# Recognition of beta-microseminoprotein by a minibinder

A phenylalanine is the lone aromatic residue in the site considered here, a stretch of beta strands and loops on beta-microseminoprotein from Archelosauria. Around it lie cysteines, other nonpolar side chains and several arginines. The binder is an 85-residue miniprotein. All structures and binding effects described here are computed, and none is measured.

Target sequence: MGPVSHSKSLKCFENLKITMGCVENRKLYHFGVVWKTKDCFRCECQPRAMICCSLVFRPTKYDRENCIAMFHKKSCSMRVVWKSDPQEPCNVFAGVG

Starting binder: MSLKEKIKELYKEEKGIKSDVEVKLEVSLIESGGEPFLRYNITFEFETPDGVEVIDEMRVVVPASKPLSPEEMIESIKKVLKSLQ

Co-folded model of the target and the binder:
């Protein structure tokens, strides 16, 4: 008894395969969809690529001797606070984000 | 110009940044759903007296079987950067 041919079955399954989209964190996003990731990226699903950009605002000019930038996950931003009193904000003179 | 230099100039233009910005381009192979993908990690860095700081990041993920040419990558990045404005 030879094996039953599955060649026709494989062709049918190949024709039923629709892989038009982007997969991120085990989710399928259709082309043209934009979403946010848990690590603060904005992702866009293009026909040939998934492109993600950071949502994190990053201070570039502030008093680095007395202040420190801390990541605030909920707002996807870096907050600059006094090293001696982290509850108090420092002035930020420039940033990117 | 190299791909890194083209990305740097495009980024500076779209973000209105006049300062020197360093670009690091890292490529890795990842798997998703049993299929291999190329992941480009692009970091934009600013030099300070205390070292190098990351000021921005981008990721570009493409199927390893259909990689983007440098020209195609620049076009895709440009489209995204313009849409953020």
């Amino acid at each position: 008894m030879g094996p039953v041919s599955h060649s026709k079955s494989l062709k049918c399954f190949e024709n039923l395969k629709i892989t038009m989209g982007c997969v991120e964190n085990r989710k399928l996003y259709h082309f043209g969809v934009v979403w946010k990731t848990k690590d603060c990226f904005r992702c866009e699903c293009q026909p040939r690529a998934m492109i993600c950009c950071s949502l994190v605002f990053r201070p570039t000019k502030y008093d680095r001797e007395n202040c420190i930038a801390m990541f605030h996950k909920k707002s996807c931003s870096m907050r600059v606070v006094w090293k001696s009193d982290p509850q108090e904000p420092c002035n930020v003179f420039a940033g990117v984000g | 110009m190299s791909l890194k230099e083209k990305i740097k100039e495009l980024y500076k233009e779209e973000k209105g940044i006049k300062s020197d910005v360093e670009v690091k381009l890292e490529v890795s192979l990842i798997e998703s759903g049993g299929e291999p993908f190329l992941r480009y990690n692009i970091t934009f860095e600013f030099e300070t007296p205390d070292g190098v700081e990351v000021i921005d990041e981008m990721r570009v993920v493409v199927p390893a079987s259909k990689p983007l040419s440098p020209e195609e990558m620049i076009e895709s990045i440009k489209k995204v950067l313009k849409s953020l404005q």

In the starting model, the binder's third strand pairs with the target backbone at Met50, Cys52 and Ser54, while its second helix lies against target Arg42, Gln46 and Ile51. Binder glutamates form salt bridges with target Arg48 and Arg64. Each step makes substitutions in the best design so far and is judged against it.

## 1. p.Leu84Met

The substitution p.Leu84Met, at the end of the binder's second helix, is predicted to strengthen binding. Methionine rests against target Arg42 and Cys53, as leucine does, and its flexible, unbranched chain may fit them more comfortably. Elsewhere, binder Asp50 reaches target Arg64, while binder Asp56 leaves target Val96 and binder Lys66 loses a backbone hydrogen bond to target Arg48. Met84 is carried forward.

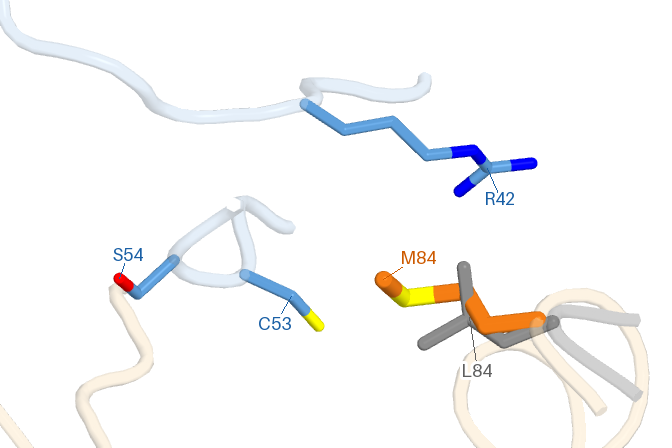
The p.Leu84Met substitution beside target Arg42 and Cys53, with the old side chain gray, the new one orange and target residues blue. These views use one predicted model apiece and draw its polar contacts as dashes; the text counts only contacts that most of the models share.

## 2. p.Ile55Tyr

With p.Ile55Tyr in the third strand, the design is predicted to bind more weakly. Isoleucine makes a nonpolar contact with target Val96, whereas tyrosine meets target Thr60 instead. The large ring appears to be a poorer match than an aliphatic chain, and Ile55 stays.

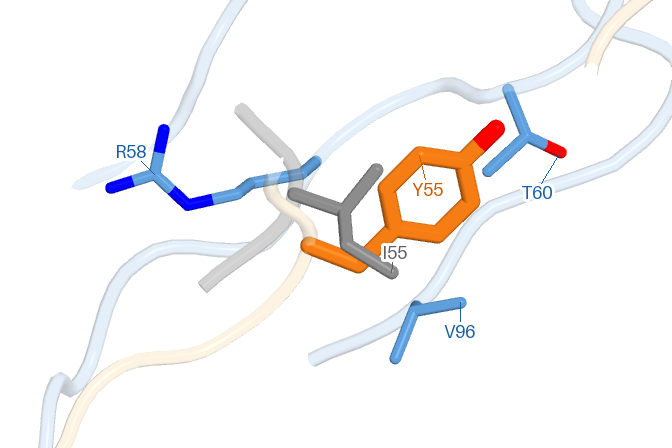
The p.Ile55Tyr substitution with target Arg58, Thr60 and Val96.

## 3. p.Val80Ile

In the second helix, p.Val80Ile is computed to be unfavorable. Valine touches target Ile51, and isoleucine extends that contact to Cys52 and Cys53. However, binder Asp50 loses target Arg64, and binder Lys66 regains its backbone hydrogen bond while bringing its positive charge close to target Arg48. The added bulk may shift how the binder sits, so Val80 is retained.

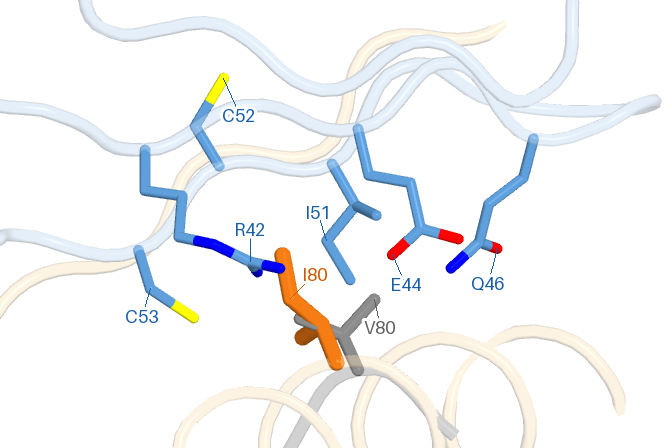
The p.Val80Ile substitution with target Ile51, Cys52 and Cys53.

## 4. p.Ile17Met/p.Asp50Phe/p.Val80Thr

Together, p.Ile17Met/p.Asp50Phe/p.Val80Thr are predicted to diminish binding. Binder loop residue 17 gives up a faint contact with target Val96. In another loop, Phe50 still lies against target Arg64 but lacks aspartate's complementary charge. Thr80 keeps target Ile51 and adds a hydrogen bond to Gln46, at the price of placing a hydroxyl beside a nonpolar partner. The loss cannot be assigned to one substitution, and none is kept.

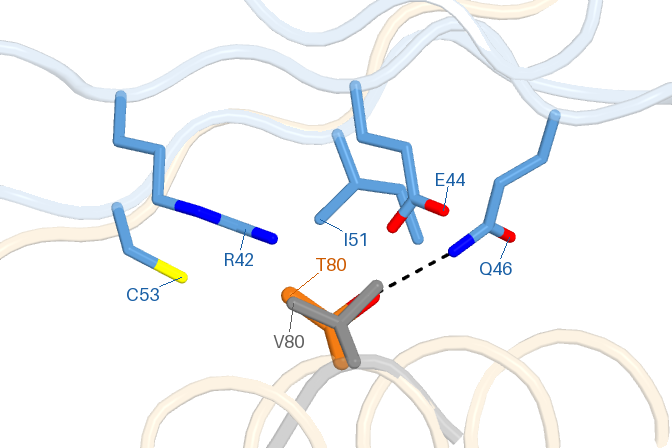
The p.Val80Thr substitution with target Gln46 and Ile51.

## 5. p.Val54Ser/p.Leu68Phe/p.Glu72Asp

The variant p.Val54Ser/p.Leu68Phe/p.Glu72Asp is predicted to bind worse. In the third strand, Ser54 only grazes target Arg58, as valine does. Loop residue Phe68 adds target Ala49 to leucine's contact with Arg48, and Asp72, in the second helix, preserves the salt bridge to that arginine. Binder Pro67, though, loses its backbone hydrogen bond to Arg48, and binder Asp50 leaves target Arg64. A larger ring and a shorter acid may together disturb the fit around Arg48. The set is discarded.

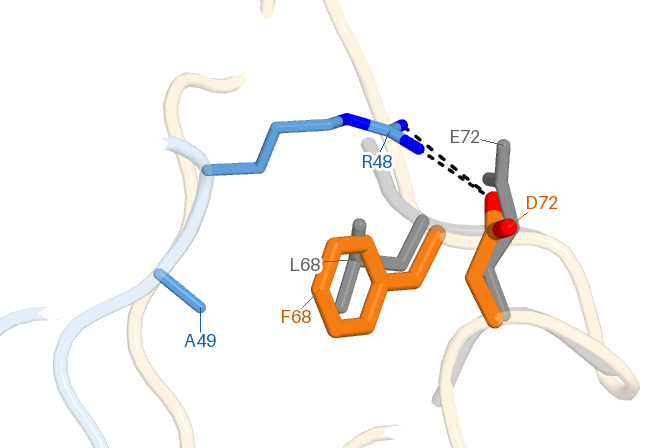
The p.Leu68Phe and p.Glu72Asp substitutions with target Arg48 and Ala49.

## 6. p.Glu53Ile

On its own, p.Glu53Ile is predicted to weaken binding. This third-strand glutamate forms a salt bridge with target Arg64, which isoleucine can only lean against. Binder Asp50 also loses that arginine, and a new bridge from binder Glu57 to target Arg58 does not make up the difference. The inference is that Arg64 prefers an acidic partner, and Glu53 remains.

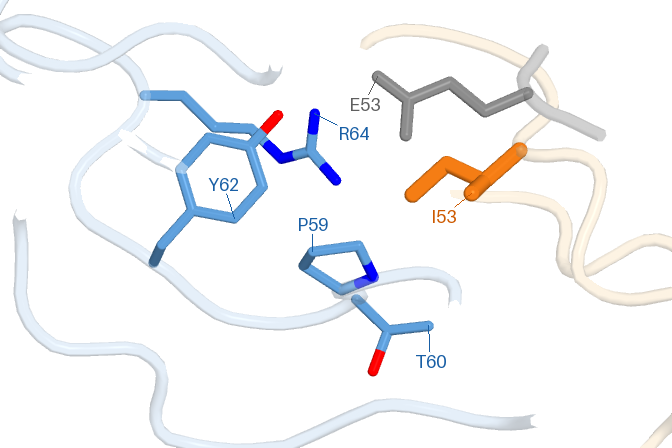
The p.Glu53Ile substitution with target Tyr62 and Arg64.

## 7. p.Ile55Leu

A design carrying p.Ile55Leu is predicted to bind more tightly. Leucine preserves the contact with target Val96 that tyrosine gives up. Its neighbors in the strand also engage target Arg58, binder Val54 by packing and binder Glu57 by a salt bridge. Moving the side-chain branch one carbon outward may let this stretch settle closer to the target. Leu55 joins Met84 in the best design so far.

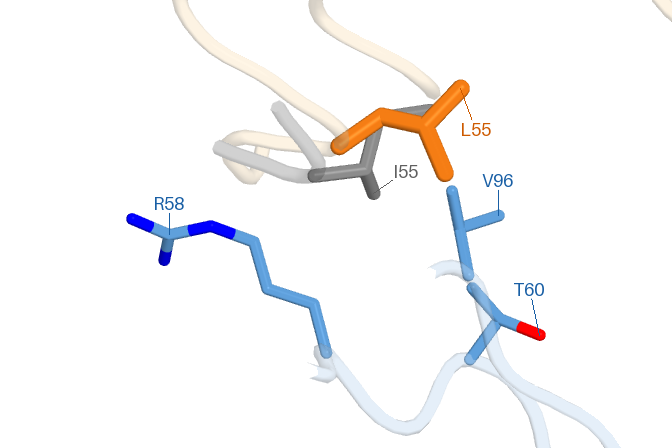
The p.Ile55Leu substitution with target Arg58, Thr60 and Val96.

## 8. p.Glu53Tyr/p.Pro67Phe/p.Glu72Asp

The combination p.Glu53Tyr/p.Pro67Phe/p.Glu72Asp is computed to be strongly unfavorable. The variant cannot be placed reliably on the target, so its contacts are unknown. Beforehand, binder Glu53 pairs with target Arg64, while binder Pro67 and Glu72 hold target Arg48. Altering the partners of both arginines at once is a plausible cause, though an uncertain one. All three substitutions are dropped.

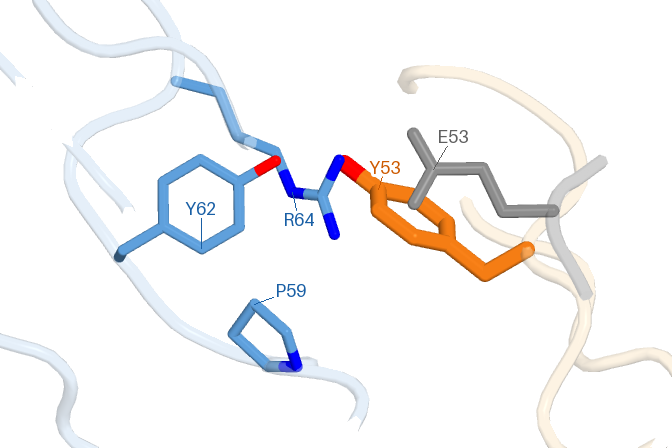
The p.Glu53Tyr substitution near target Tyr62 and Arg64, with the variant laid onto the earlier design's pose.

## 9. p.Glu57Ser/p.Val60Ile/p.Ser76Gln

With p.Glu57Ser/p.Val60Ile/p.Ser76Gln, the design is predicted to bind far worse. In the third strand, Ser57 keeps the contact with target Phe41 and the backbone pairing with Ser54 but loses the bridge to Arg58. Ile60 meets target Ile51 as valine does. In the helix, the longer Gln76 merely brushes target Gln46, to which serine is hydrogen bonded. Binder Pro49, Met58 and Leu68 also lose contacts, suggesting a wider misfit that cannot be traced to one substitution. None is adopted.

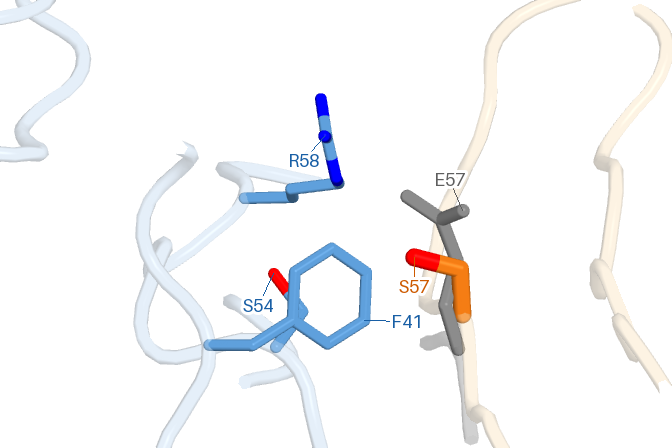
The p.Glu57Ser substitution with target Phe41, Ser54 and Arg58.

## 10. p.Glu57Lys

The charge reversal p.Glu57Lys is predicted to weaken binding sharply. Lysine maintains the contacts with target Phe41 and Ser54, but the salt bridge to Arg58 disappears. Binder Val54 also leaves Arg58, and binder Asp50 loses a salt bridge with target Arg64. A positive charge near Arg58 is probably repelled, and Glu57 stays.

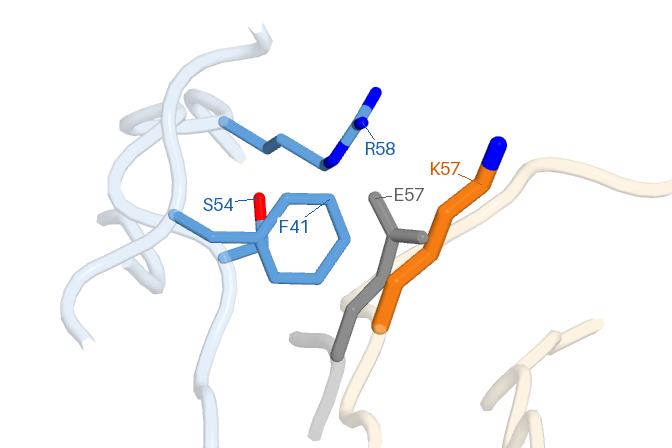
The p.Glu57Lys substitution with target Phe41, Ser54 and Arg58.

## 11. p.Asp56Glu

Lengthening a third-strand acid by p.Asp56Glu is predicted to diminish binding greatly. Aspartate lies at the fringe of target Ser54, Arg58 and Val96, and glutamate is similarly loose beside Cys53 and Ser54. Farther away, binder Thr48 and Pro49 lose target Arg64, and binder Arg59 stops packing against target Cys52, although binder Met58 and Val80 gain contacts. The local contacts do not explain so large an effect. Asp56 is kept.

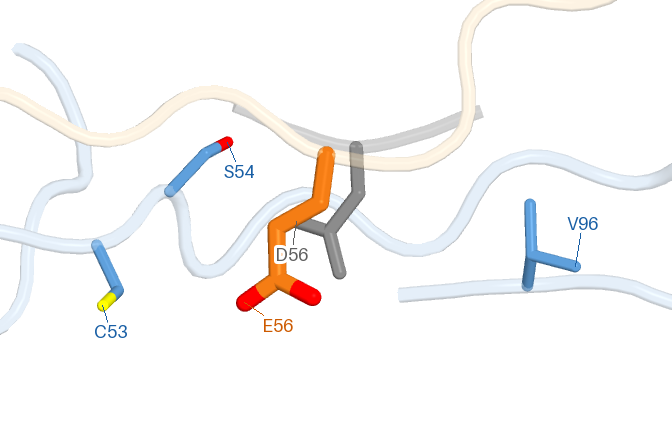
The p.Asp56Glu substitution with target Cys53, Ser54 and Val96.

## 12. p.Asp56Asn

The amide variant p.Asp56Asn is predicted to bind much more weakly. Asparagine only skims target Cys53, Ser54 and Arg58, and binder Thr48 and Pro49 again part from target Arg64. Binder Lys79 gains a bridge to target Glu44, while binder Lys66 comes close to the like charge of target Arg48. Since neither glutamate nor asparagine serves, position 56 seems to need both aspartate's length and its charge, so it stays unchanged.

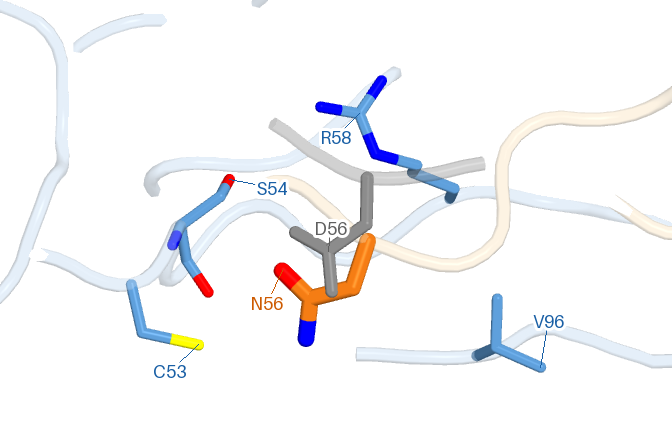
The p.Asp56Asn substitution with target Cys53, Ser54 and Arg58.

## 13. p.Pro67Leu

The loop substitution p.Pro67Leu is predicted to leave binding essentially unchanged. Both residues hydrogen bond to target Arg48 through the backbone, which probably explains why the side chain matters little. Pro67 remains.

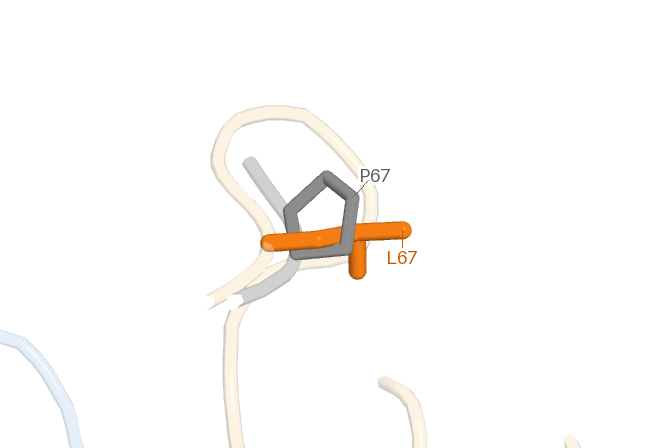
The p.Pro67Leu substitution, with no target residue close enough to be drawn.

## 14. p.Ser32Glu/p.Arg59Ile/p.Val61Phe

The set p.Ser32Glu/p.Arg59Ile/p.Val61Phe is predicted to boost binding. In the first strand, residue 32 loses a marginal contact with target Val23. In the third, Ile59 surrenders arginine's salt bridge to target Asp39 and its packing against Cys52, but keeps Phe41 and the backbone pairing. Phe61, like valine, pairs with and lies against target Met50.

Elsewhere, binder Met58 gains target Ile51, and binder Val80 and Ser83 reach target Glu44. Binder Glu57 loses its bridge to target Arg58, and binder Val62 leaves target Ala49. Nonpolar side chains may suit the Phe41 and Met50 surface, and a less positive binder may suit the arginines, but no substitution is tested alone. All three are carried forward.

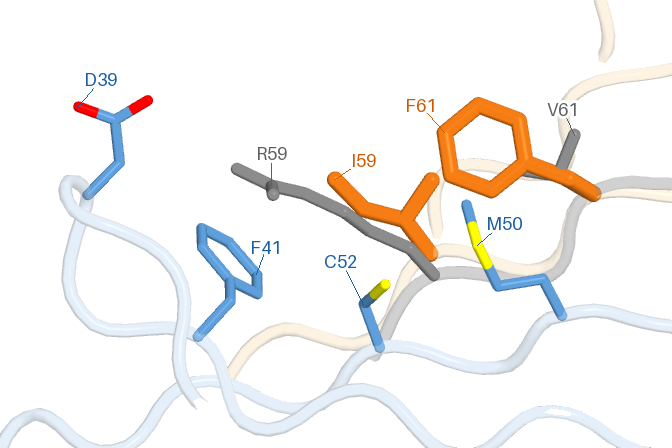
The p.Arg59Ile and p.Val61Phe substitutions with target Asp39, Phe41, Met50 and Cys52.

## 15. p.Glu57Phe

For p.Glu57Phe, the computed effect on binding is about neutral. Phenylalanine keeps both the contact with target Phe41 and the backbone bond to Ser54. Glutamate no longer bridges to target Arg58 in this design, so removing its charge may cost little, unlike reversing it with lysine. Glu57 is retained.

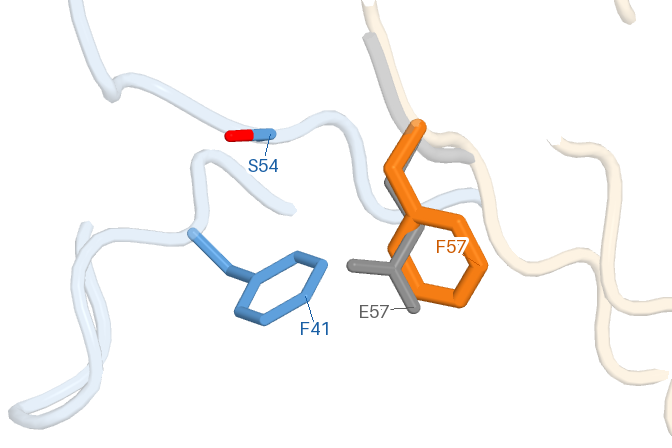
The p.Glu57Phe substitution with target Phe41 and Ser54.

## 16. p.Val54Ala/p.Ile59Val/p.Pro67Asp

The variant p.Val54Ala/p.Ile59Val/p.Pro67Asp is predicted to bind far more weakly. No dependable model of its complex emerges, so any explanation is tentative. It shortens the strand side chains that meet target Arg58 and Phe41, and puts a charge in the loop that bonds to target Arg48. Lost packing may contribute, but the effects cannot be separated, and the set is not kept.

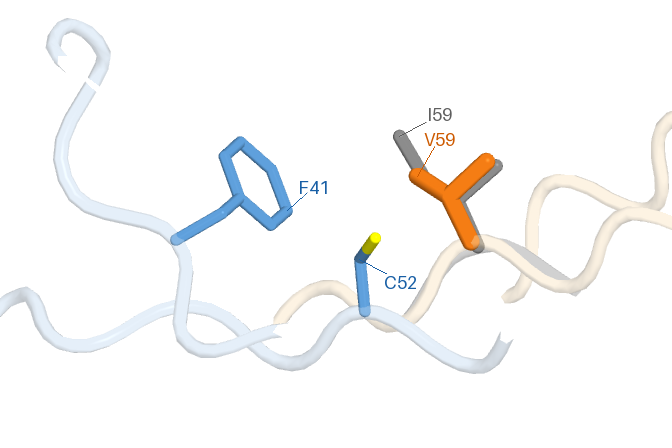
The p.Ile59Val substitution near target Phe41 and Cys52, with the variant laid onto the earlier design's pose.

## The resulting design

The best design overall comes from step 14 and carries p.Ser32Glu/p.Ile55Leu/p.Arg59Ile/p.Val61Phe/p.Leu84Met. It is predicted to bind far more tightly than the starting design, and its interface is modelled with confidence.

Final binder: MSLKEKIKELYKEEKGIKSDVEVKLEVSLIEEGGEPFLRYNITFEFETPDGVEVLDEMIVFVPASKPLSPEEMIESIKKVLKSMQ

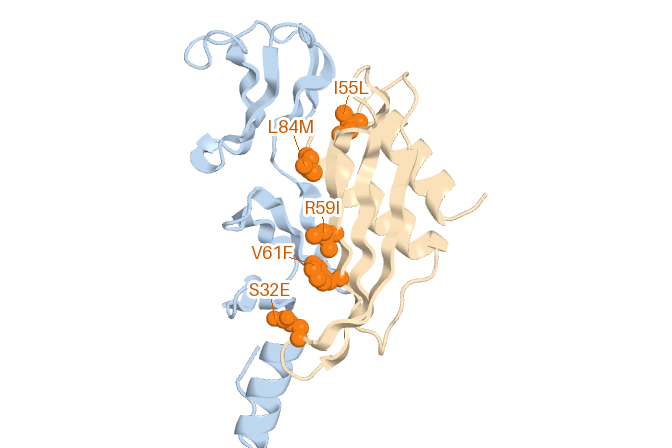
The whole final complex, with the target pale blue, the binder pale orange and side chains that differ from the start as orange spheres.

## What the target asks of a binder

The predictions favor a strand whose positions 57, 59 and 61 pair with the backbone of target Ser54, Cys52 and Met50. Nonpolar side chains line it: leucine at 55 against target Val96, Met58 and Val60 against target Ile51, and isoleucine at 59 and phenylalanine at 61 against target Phe41 and Met50, the last two supported only as part of a set. On the helix, the favored design has a small hydrogen-bonding serine at 76, a compact valine at 80 and methionine at 84.

Acidic partners for the target's loop arginines are also favored, with binder Asp50 and Glu53 at Arg64 and binder Glu72 at Arg48. Position 56 prefers aspartate despite its light contacts, whereas 57 tolerates phenylalanine and 67 tolerates leucine. The predictions argue against lysine at 57, tyrosine at 55, isoleucine at 80, even conservative changes at 56, and giving up the charge at 53.